# Antibody replacements against an addiction module antitoxin

The target was an addiction module antitoxin from Bacillota: MKMKYRIEYEKSCVKYLKKLDKNTQIRIINAINQLPFGDIKRLQGSTEDYRLRVGQYRVIFSRYEEELLVKIIQISPRGQIYK

The starting antibody Fv, numbered sequentially along each chain: VH: EVQLVESGGGLVQPGGSLRLSCAASGFSFSIYHMNWVRQAPGKGLEWVGEIKTKHHSYTTHYAESVKGRFTISRDDSKNSLYLQMNSLKTEDTAVYYCARTHIYYLGQPPPKNYEDPWGQGTTVTVSS VL: DIVMTQTPLSLSVTPGQPASISCKSSQSLELSPGITGLNWVLQKPGQSPQRLIYEVSNRDSGVPDRFSGSGSGTDFTLKISRVEAEDVGVYYCMQDYDYLTFGQGTKLEIK

Co-folded model of the target and the binder:
């Protein structure tokens, strides 16, 4: 199946990725490009919000099926809660 | 296809209040941050403020010139953005525009008709 | 706040001649290598602002290729290789790195 999601990034996520080493940056972006596949879990109390785990990182994303859209909301180290 | 339509402008006295609306269509309004921008007669563009999405708890940020007097809100169920203006001053006289915050793509090209819409504006005149 | 400074503030150009507008920011607008939050907006007489160029050098759909943007970091330039009558209006640089701020605008007129 060749379903491709349009993947949009919050500006804070773009800035966060810049701070990471290149190999880590590439690994996270590649995992994001494979969404909705990967180590994902739906967030409690939401029908469109998920987290993706990539090594020591957690990616919060929203999935909009009718638009074939994924919005990358937050990228952080695992076990942290960011505002 | 993507459209923003501002309304609610008018003539108001200094110290008065006015509420502007922005109706959005052609995109999934609820997932984008939104801005108000204004332009005084014969002057340049000035940012007024931003409201973030529900995921960011609808937090707002304002230009210093309007802080404490203006409040931005949104109703995602109505695809609508609002600007409540209180304690209006003559320097608030302007055309007011709403605008979507720019969208970024990584590892993918942006879609073909990738445009950030601007509305037509609504005029606020604050005069004695 | 990020301050955007445009020069010149006014241009009067003979049709067919080039035009160049400079924009400088008070801090770097680079979000990531290859991604910079600098845009150019044109407001034609009697019209709403319309984005012309996003992310320094990318023309929006329908924008003629005589418009080109360049620059990096804090220094940016909009060039029009051959000005036409339809190009009249006010050109703003706008940063979206941290909220929005605009240059003062450059009024382009035909001589």

All binding outcomes here were computed from the interfaces of predicted structures, with nothing measured.

Mutant 1. Heavy-chain H55P was paired with light-chain S32V. H55 had packed against target D49 and I73, while S32 had grazed target V14 and K18. Predicted binding fell far below that of the start, which remained the running best. Proline made only glancing contacts, but valine packed against target V14, L17 and K18. The contacts did not explain so large a drop.

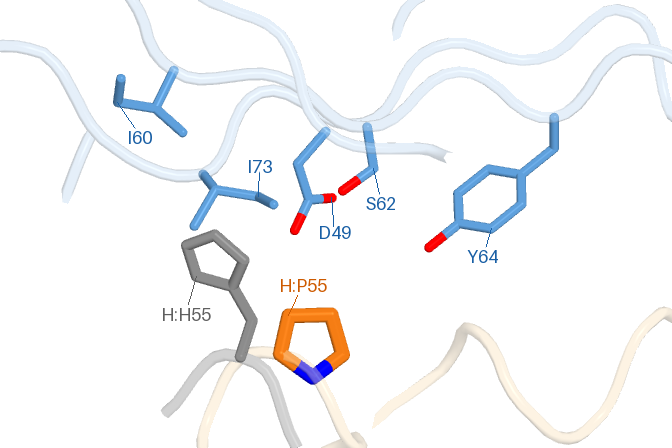
Heavy-chain H55P near target D49, Y64 and I73, with the old side chain gray, the new orange and target residues blue. Each close-up shows one of several predicted models, with close polar atoms joined by dashes; the text counts only contacts that most of the models share.

Mutant 2. Heavy-chain H55P came with light-chain L31M and P33F. H55 had touched target D49 and I73, L31 target K11 and K15, and P33, faintly, target K18. The mutant was predicted to bind better and became the running best. Phenylalanine reached target Q25, I26 and I29, methionine added V14, and light-chain S32 gained a backbone-to-backbone hydrogen bond with target V14. Covering this largely nonpolar surface probably helped, though no replacement was isolated.

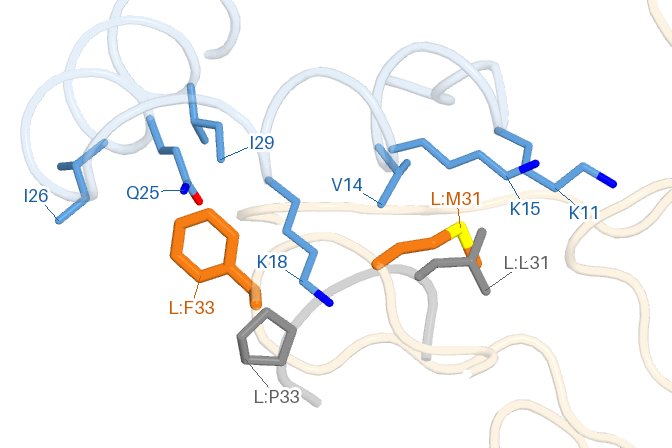
Light-chain L31M and P33F near target V14, Q25, I26 and I29.

Mutant 3. Heavy-chain Y104S and Q108S shortened two side chains. Y104 had rested on target K11 and V14, and Q108 had hydrogen-bonded to the target backbone at Y5 and I7. The pair scored below the running best. S104 kept its backbone bond to target Y9, but the packing and glutamine's bonds disappeared, suggesting that serine lacked the reach.

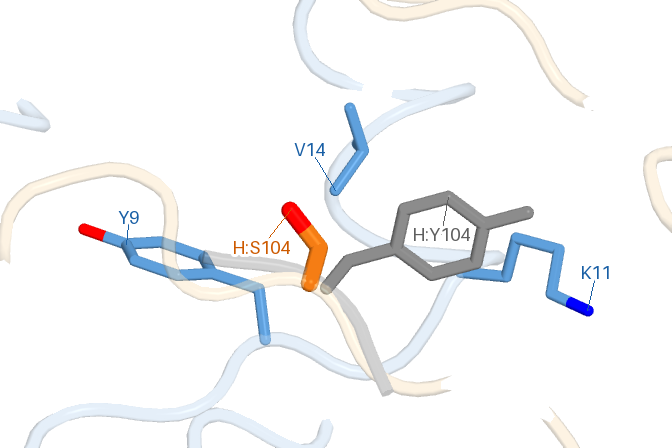
Heavy-chain Y104S near target Y9, K11 and V14.

Mutant 4. Heavy-chain H56A, I103H and L106F replaced residues touching target E10 and I73, E8, and Y9 and I29, respectively. By the model, binding was far less likely. Although H103 bonded to target E8 and K71 and F106 added V14, alanine lost its contacts and heavy-chain Y32 left target E8. Losses around the two glutamates may have outweighed the gains.

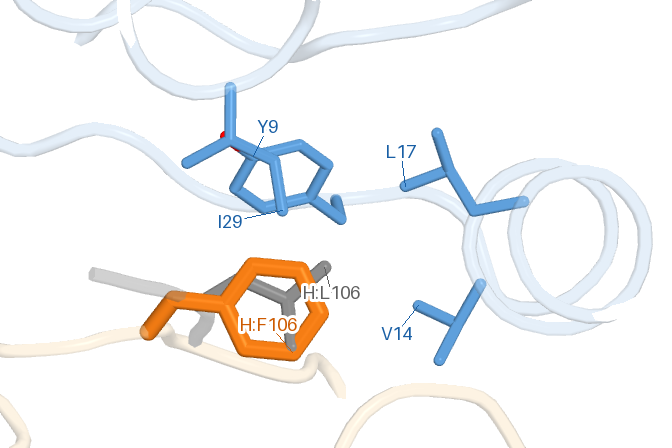
Heavy-chain L106F near target Y9, V14 and I29.

Mutant 5. Heavy-chain G107I accompanied light-chain S32T and D98Y. G107 had brushed target N33, and D98 target K11 and K15, while S32 had nestled among target V14, L17, K18 and Q25. Predicted binding was essentially unchanged, and nothing was carried forward. Threonine reproduced serine's contacts, probably because both are small and carry a hydroxyl. Isoleucine reached target I29 without evident benefit.

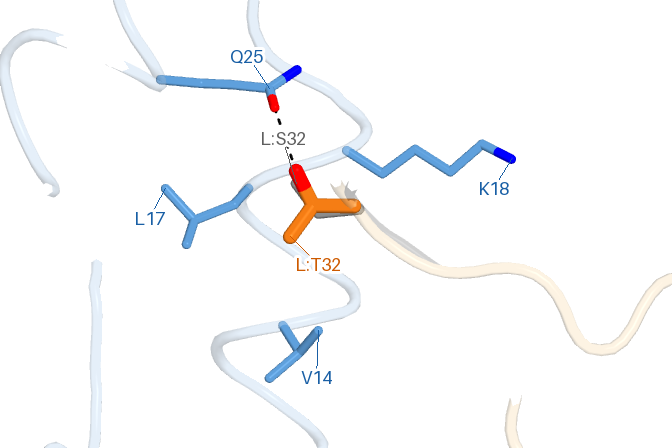
Light-chain S32T near target V14, L17, K18 and Q25.

Mutant 6. Light-chain E30M and D96E altered residues whose backbones had bonded to target K18 and K11, respectively. The mutant scored about level with the running best, which stayed. Both bonds survived, and methionine added packing against K18. Reliance on backbone atoms may explain the tolerance.

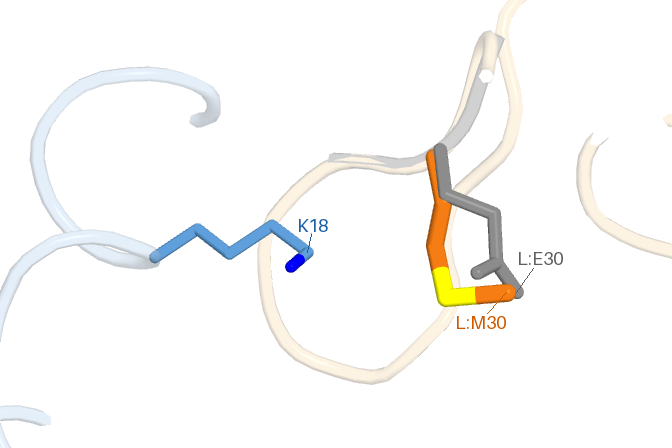
Light-chain E30M near target K18.

Mutant 7. Heavy-chain Y105I and Q108L joined light-chain D96L. Y105 had hydrogen-bonded to target R6 and E8, Q108 to target Y5 and I7, and D96 to target K11. These replacements were expected to reduce affinity greatly. L96 kept the backbone bond, but I105 only skimmed target I7 and L108 made no lasting contact. Aliphatic side chains cannot hydrogen-bond, which probably mattered along this target strand.

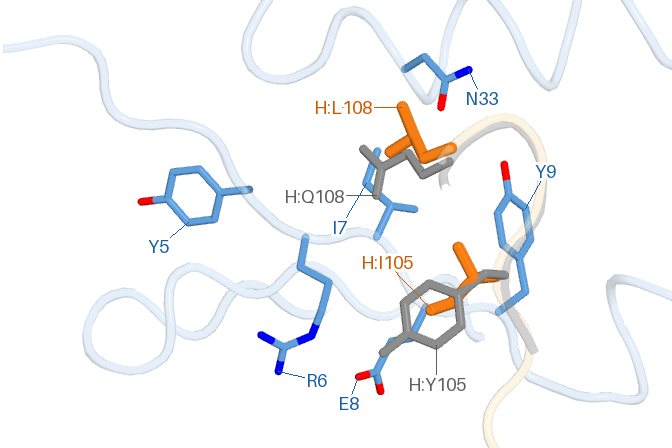
Heavy-chain Y105I and Q108L near target Y5, R6, I7 and E8.

Mutant 8. Heavy-chain H33K was combined with light-chain E30W. H33 had bonded to target E10, and E30 to target K18. Predicted binding was reduced. Lysine lost the E10 bond and lay near target K11, where like charges probably repelled. Tryptophan leaned on K18, but light-chain S32 lost its bonds to target V14 and Q25, so either replacement could have hurt.

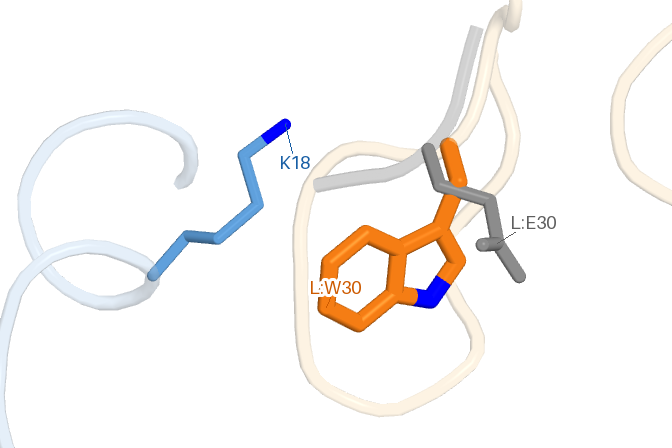
Light-chain E30W near target K18.

Mutant 9. Light-chain E30Y and M31Y introduced adjacent tyrosines. E30 had bonded to target K18, and M31 had lain across target K11, V14 and K15. The mutant scored far below the running best. The tyrosines preserved those contacts, yet light-chain S32 lost its hold on target V14 and its bond to Q25. The bulky rings may have displaced the loop.

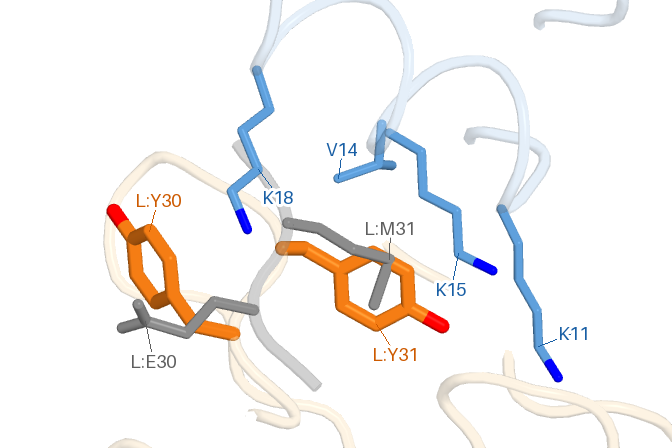
Light-chain E30Y and M31Y near target K11, V14, K15 and K18.

Mutant 10. Heavy-chain I31W and G107Y came with light-chain E30D. I31 had contacted target Y64 and K71, G107 had grazed target N33, and E30 had bonded to target K18. The result was predicted to bind worse. Tryptophan spread over target E67 and L69, and tyrosine reached I29, but heavy-chain S28 lost its E67 bond and heavy-chain L106 its I29 packing. The larger residues seemed to compete with their neighbours.

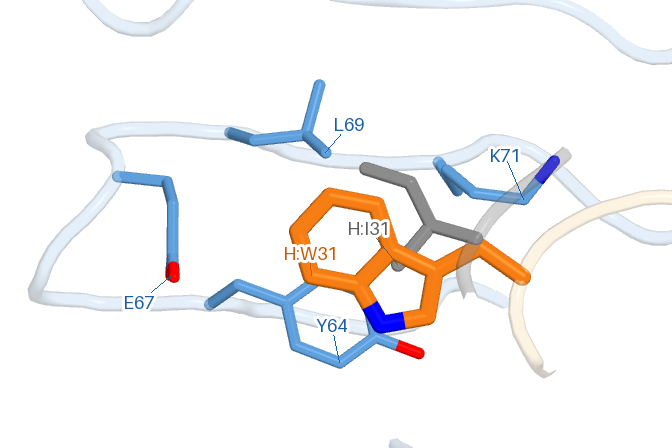
Heavy-chain I31W near target Y64, E67, L69 and K71.

Mutant 11. Heavy-chain Y32N and Y104S and light-chain Y97I removed tyrosines that had packed against target E8, K11 and V14, and K15, respectively. Binding became much less likely, by the model. The antibody could not be placed reliably, leaving its new contacts unknown. Losing broad aromatic surfaces in several loops was a plausible cause.

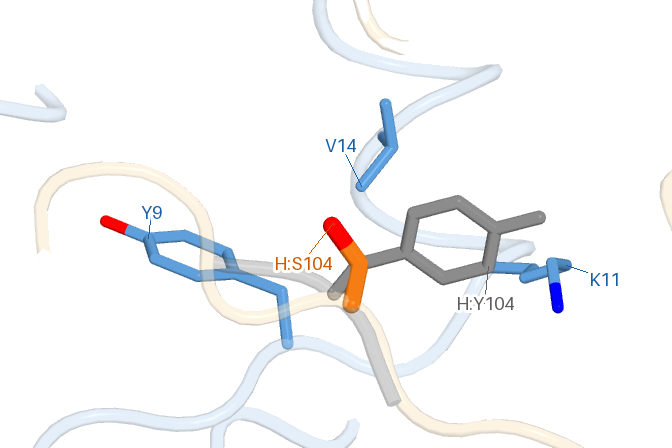
Heavy-chain Y104S with target Y9, K11 and V14.

Mutant 12. Light-chain S32D and I35W changed two residues resting on target V14, with S32 also touching target L17, K18 and Q25. Predicted binding dropped sharply, and no dependable arrangement of the complex emerged. A charge and a large ring may have been hard to accommodate against this nonpolar patch.

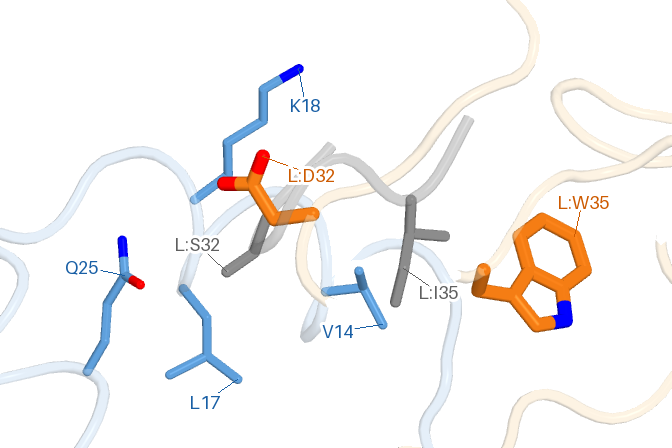
Light-chain S32D and I35W with target V14, L17, K18 and Q25.

Mutant 13. Light-chain E30D, M31Q and D96Q were made together. E30 and D96 had bonded to target K18 and K11, while M31 had covered target K11, V14 and K15. The mutant was predicted to bind far worse. Its position was too uncertain to assign contacts, although polar glutamine may have suited V14 poorly.

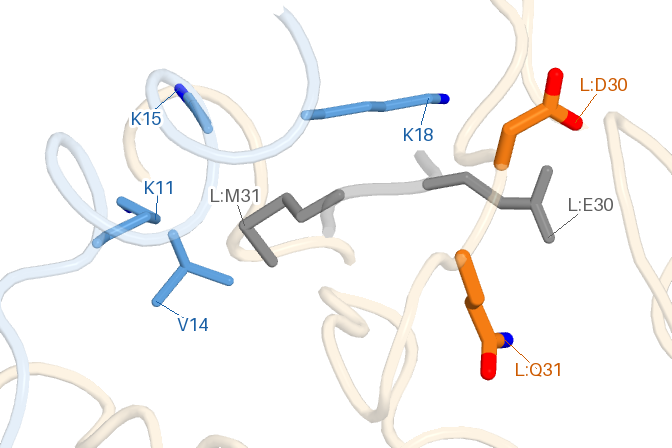
Light-chain M31Q and E30D, overlaid on the earlier design's pose, with target K11, V14, K15 and K18.

Mutant 14. Heavy-chain S30R replaced a serine with no consistent target contact. It was expected to enhance affinity and was carried into the running best. Arginine formed a salt bridge with target E48 and packed against target Y64. As the sole replacement it earned the credit, probably because its long, positive side chain reached an acid that serine could not.

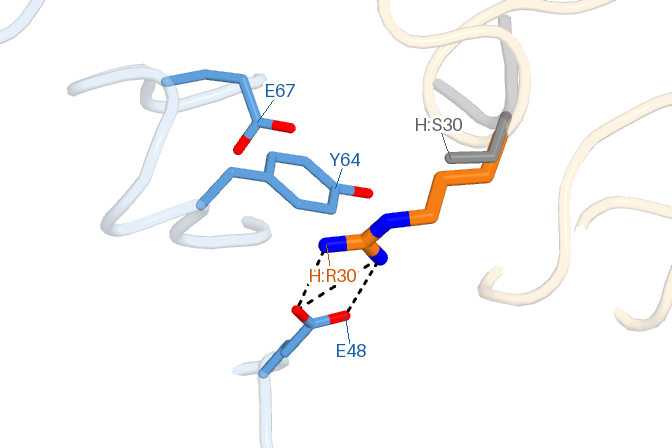
Heavy-chain S30R near target E48, Y64 and E67.

Mutant 15. Heavy-chain R30S and P55H accompanied light-chain S32I. R30 had engaged target E48 and Y64, P55 target D49, and S32 target V14, L17, K18 and Q25. The mutant scored below the running best. Histidine bonded to D49, but the salt bridge vanished and isoleucine lacked serine's bonds to V14 and Q25. Either loss could have contributed.

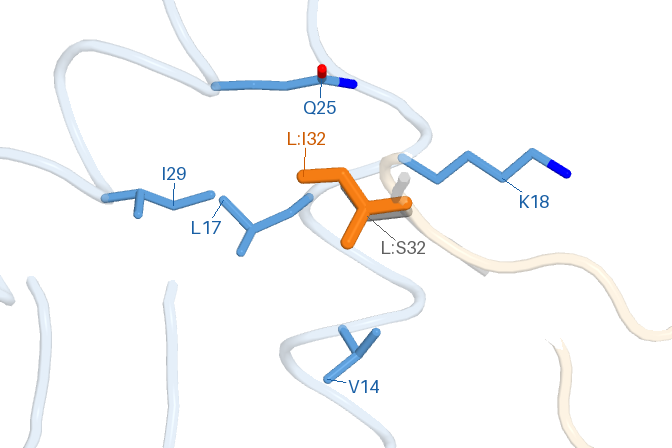
Light-chain S32I near target V14, L17, K18 and Q25.

Mutant 16. Heavy-chain R30N, Y104M and L106P were combined. R30 had paired with target E48, Y104 had covered target Y9, K11 and V14, and L106 target Y9 and I29. Predicted binding was greatly reduced. Asparagine lost the salt bridge, methionine lost V14, and proline traded I29 for V14. Heavy-chain Q108 and P111 also shed contacts, suggesting that the loop had shifted, perhaps under proline's backbone constraint.

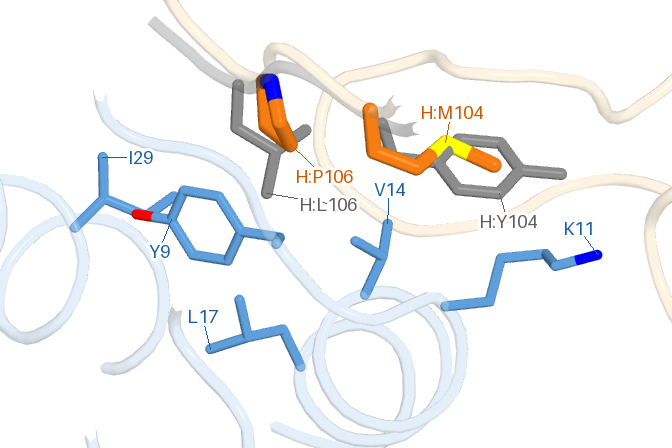
Heavy-chain Y104M and L106P near target Y9, K11, V14 and I29.

Mutant 17. Light-chain M31L and S32N altered neighbours that had both packed against target V14, with S32 also bonding to target Q25. By the model, this mutant was less likely to bind. Leucine missed V14, while asparagine still bonded to its backbone but lost target L17 and Q25. A looser fit against the helices was the likely reason.

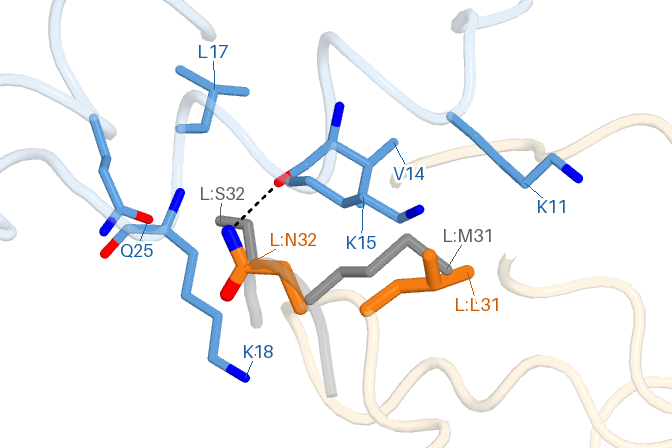
Light-chain M31L and S32N near target V14, L17 and Q25.

Mutant 18. Heavy-chain H33N was paired with light-chain S32V. H33 had bonded to target E10, and S32 to target V14 and Q25. Predicted binding improved, making this the running best. Asparagine kept the E10 bond, while valine kept the backbone bond to V14 and packed against Q25. Valine had lacked that bond in mutant 1, so its fit may have depended on its neighbours, though neither replacement could be credited alone.

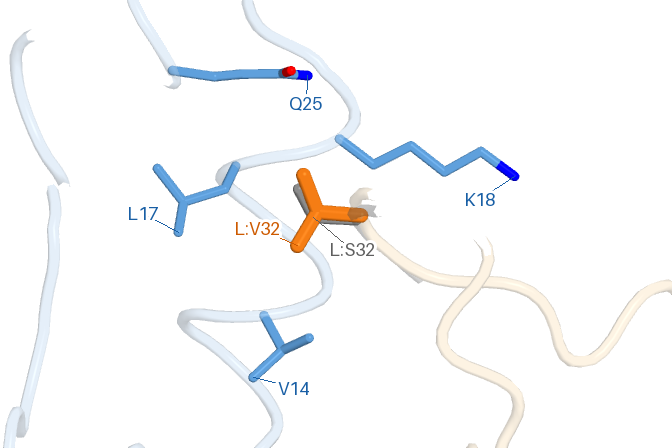
Light-chain S32V near target V14, L17, K18 and Q25.

Mutant 18 was the overall best and was predicted to bind far better than the start, with a confidently modelled interface. It carried heavy-chain S30R, H33N and H55P and light-chain L31M, S32V and P33F.

Its sequence: VH: EVQLVESGGGLVQPGGSLRLSCAASGFSFRIYNMNWVRQAPGKGLEWVGEIKTKPHSYTTHYAESVKGRFTISRDDSKNSLYLQMNSLKTEDTAVYYCARTHIYYLGQPPPKNYEDPWGQGTTVTVSS VL: DIVMTQTPLSLSVTPGQPASISCKSSQSLEMVFGITGLNWVLQKPGQSPQRLIYEVSNRDSGVPDRFSGSGSGTDFTLKISRVEAEDVGVYYCMQDYDYLTFGQGTKLEIK

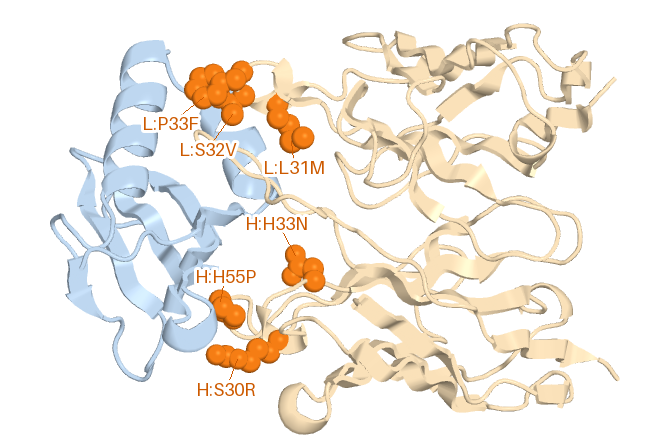
The final complex, with the target pale blue, the binder pale orange and side chains differing from the start as orange spheres.

Along target Y5 to E10, the predictions favored hydrogen bonds supported by packing: heavy-chain tyrosines at 32, 104 and 105, leucine at 106, glutamine at 108, histidine at 56, and asparagine or histidine at 33. Near target E48, they favored arginine at heavy-chain 30.

Against the target helices bearing V14 and I29, they favored flexible, nonpolar methionine at light-chain 31, aromatic phenylalanine at 33, and a compact residue at 32 that kept its backbone paired with V14. Light-chain 30 and 96 bonded through their backbones and tolerated some change.

The changes to avoid, inferred from combined replacements, were shortening the heavy-chain residues along the strand or removing their polar groups, placing a positive charge beside target K11, and adding bulk that cost neighbouring residues their contacts.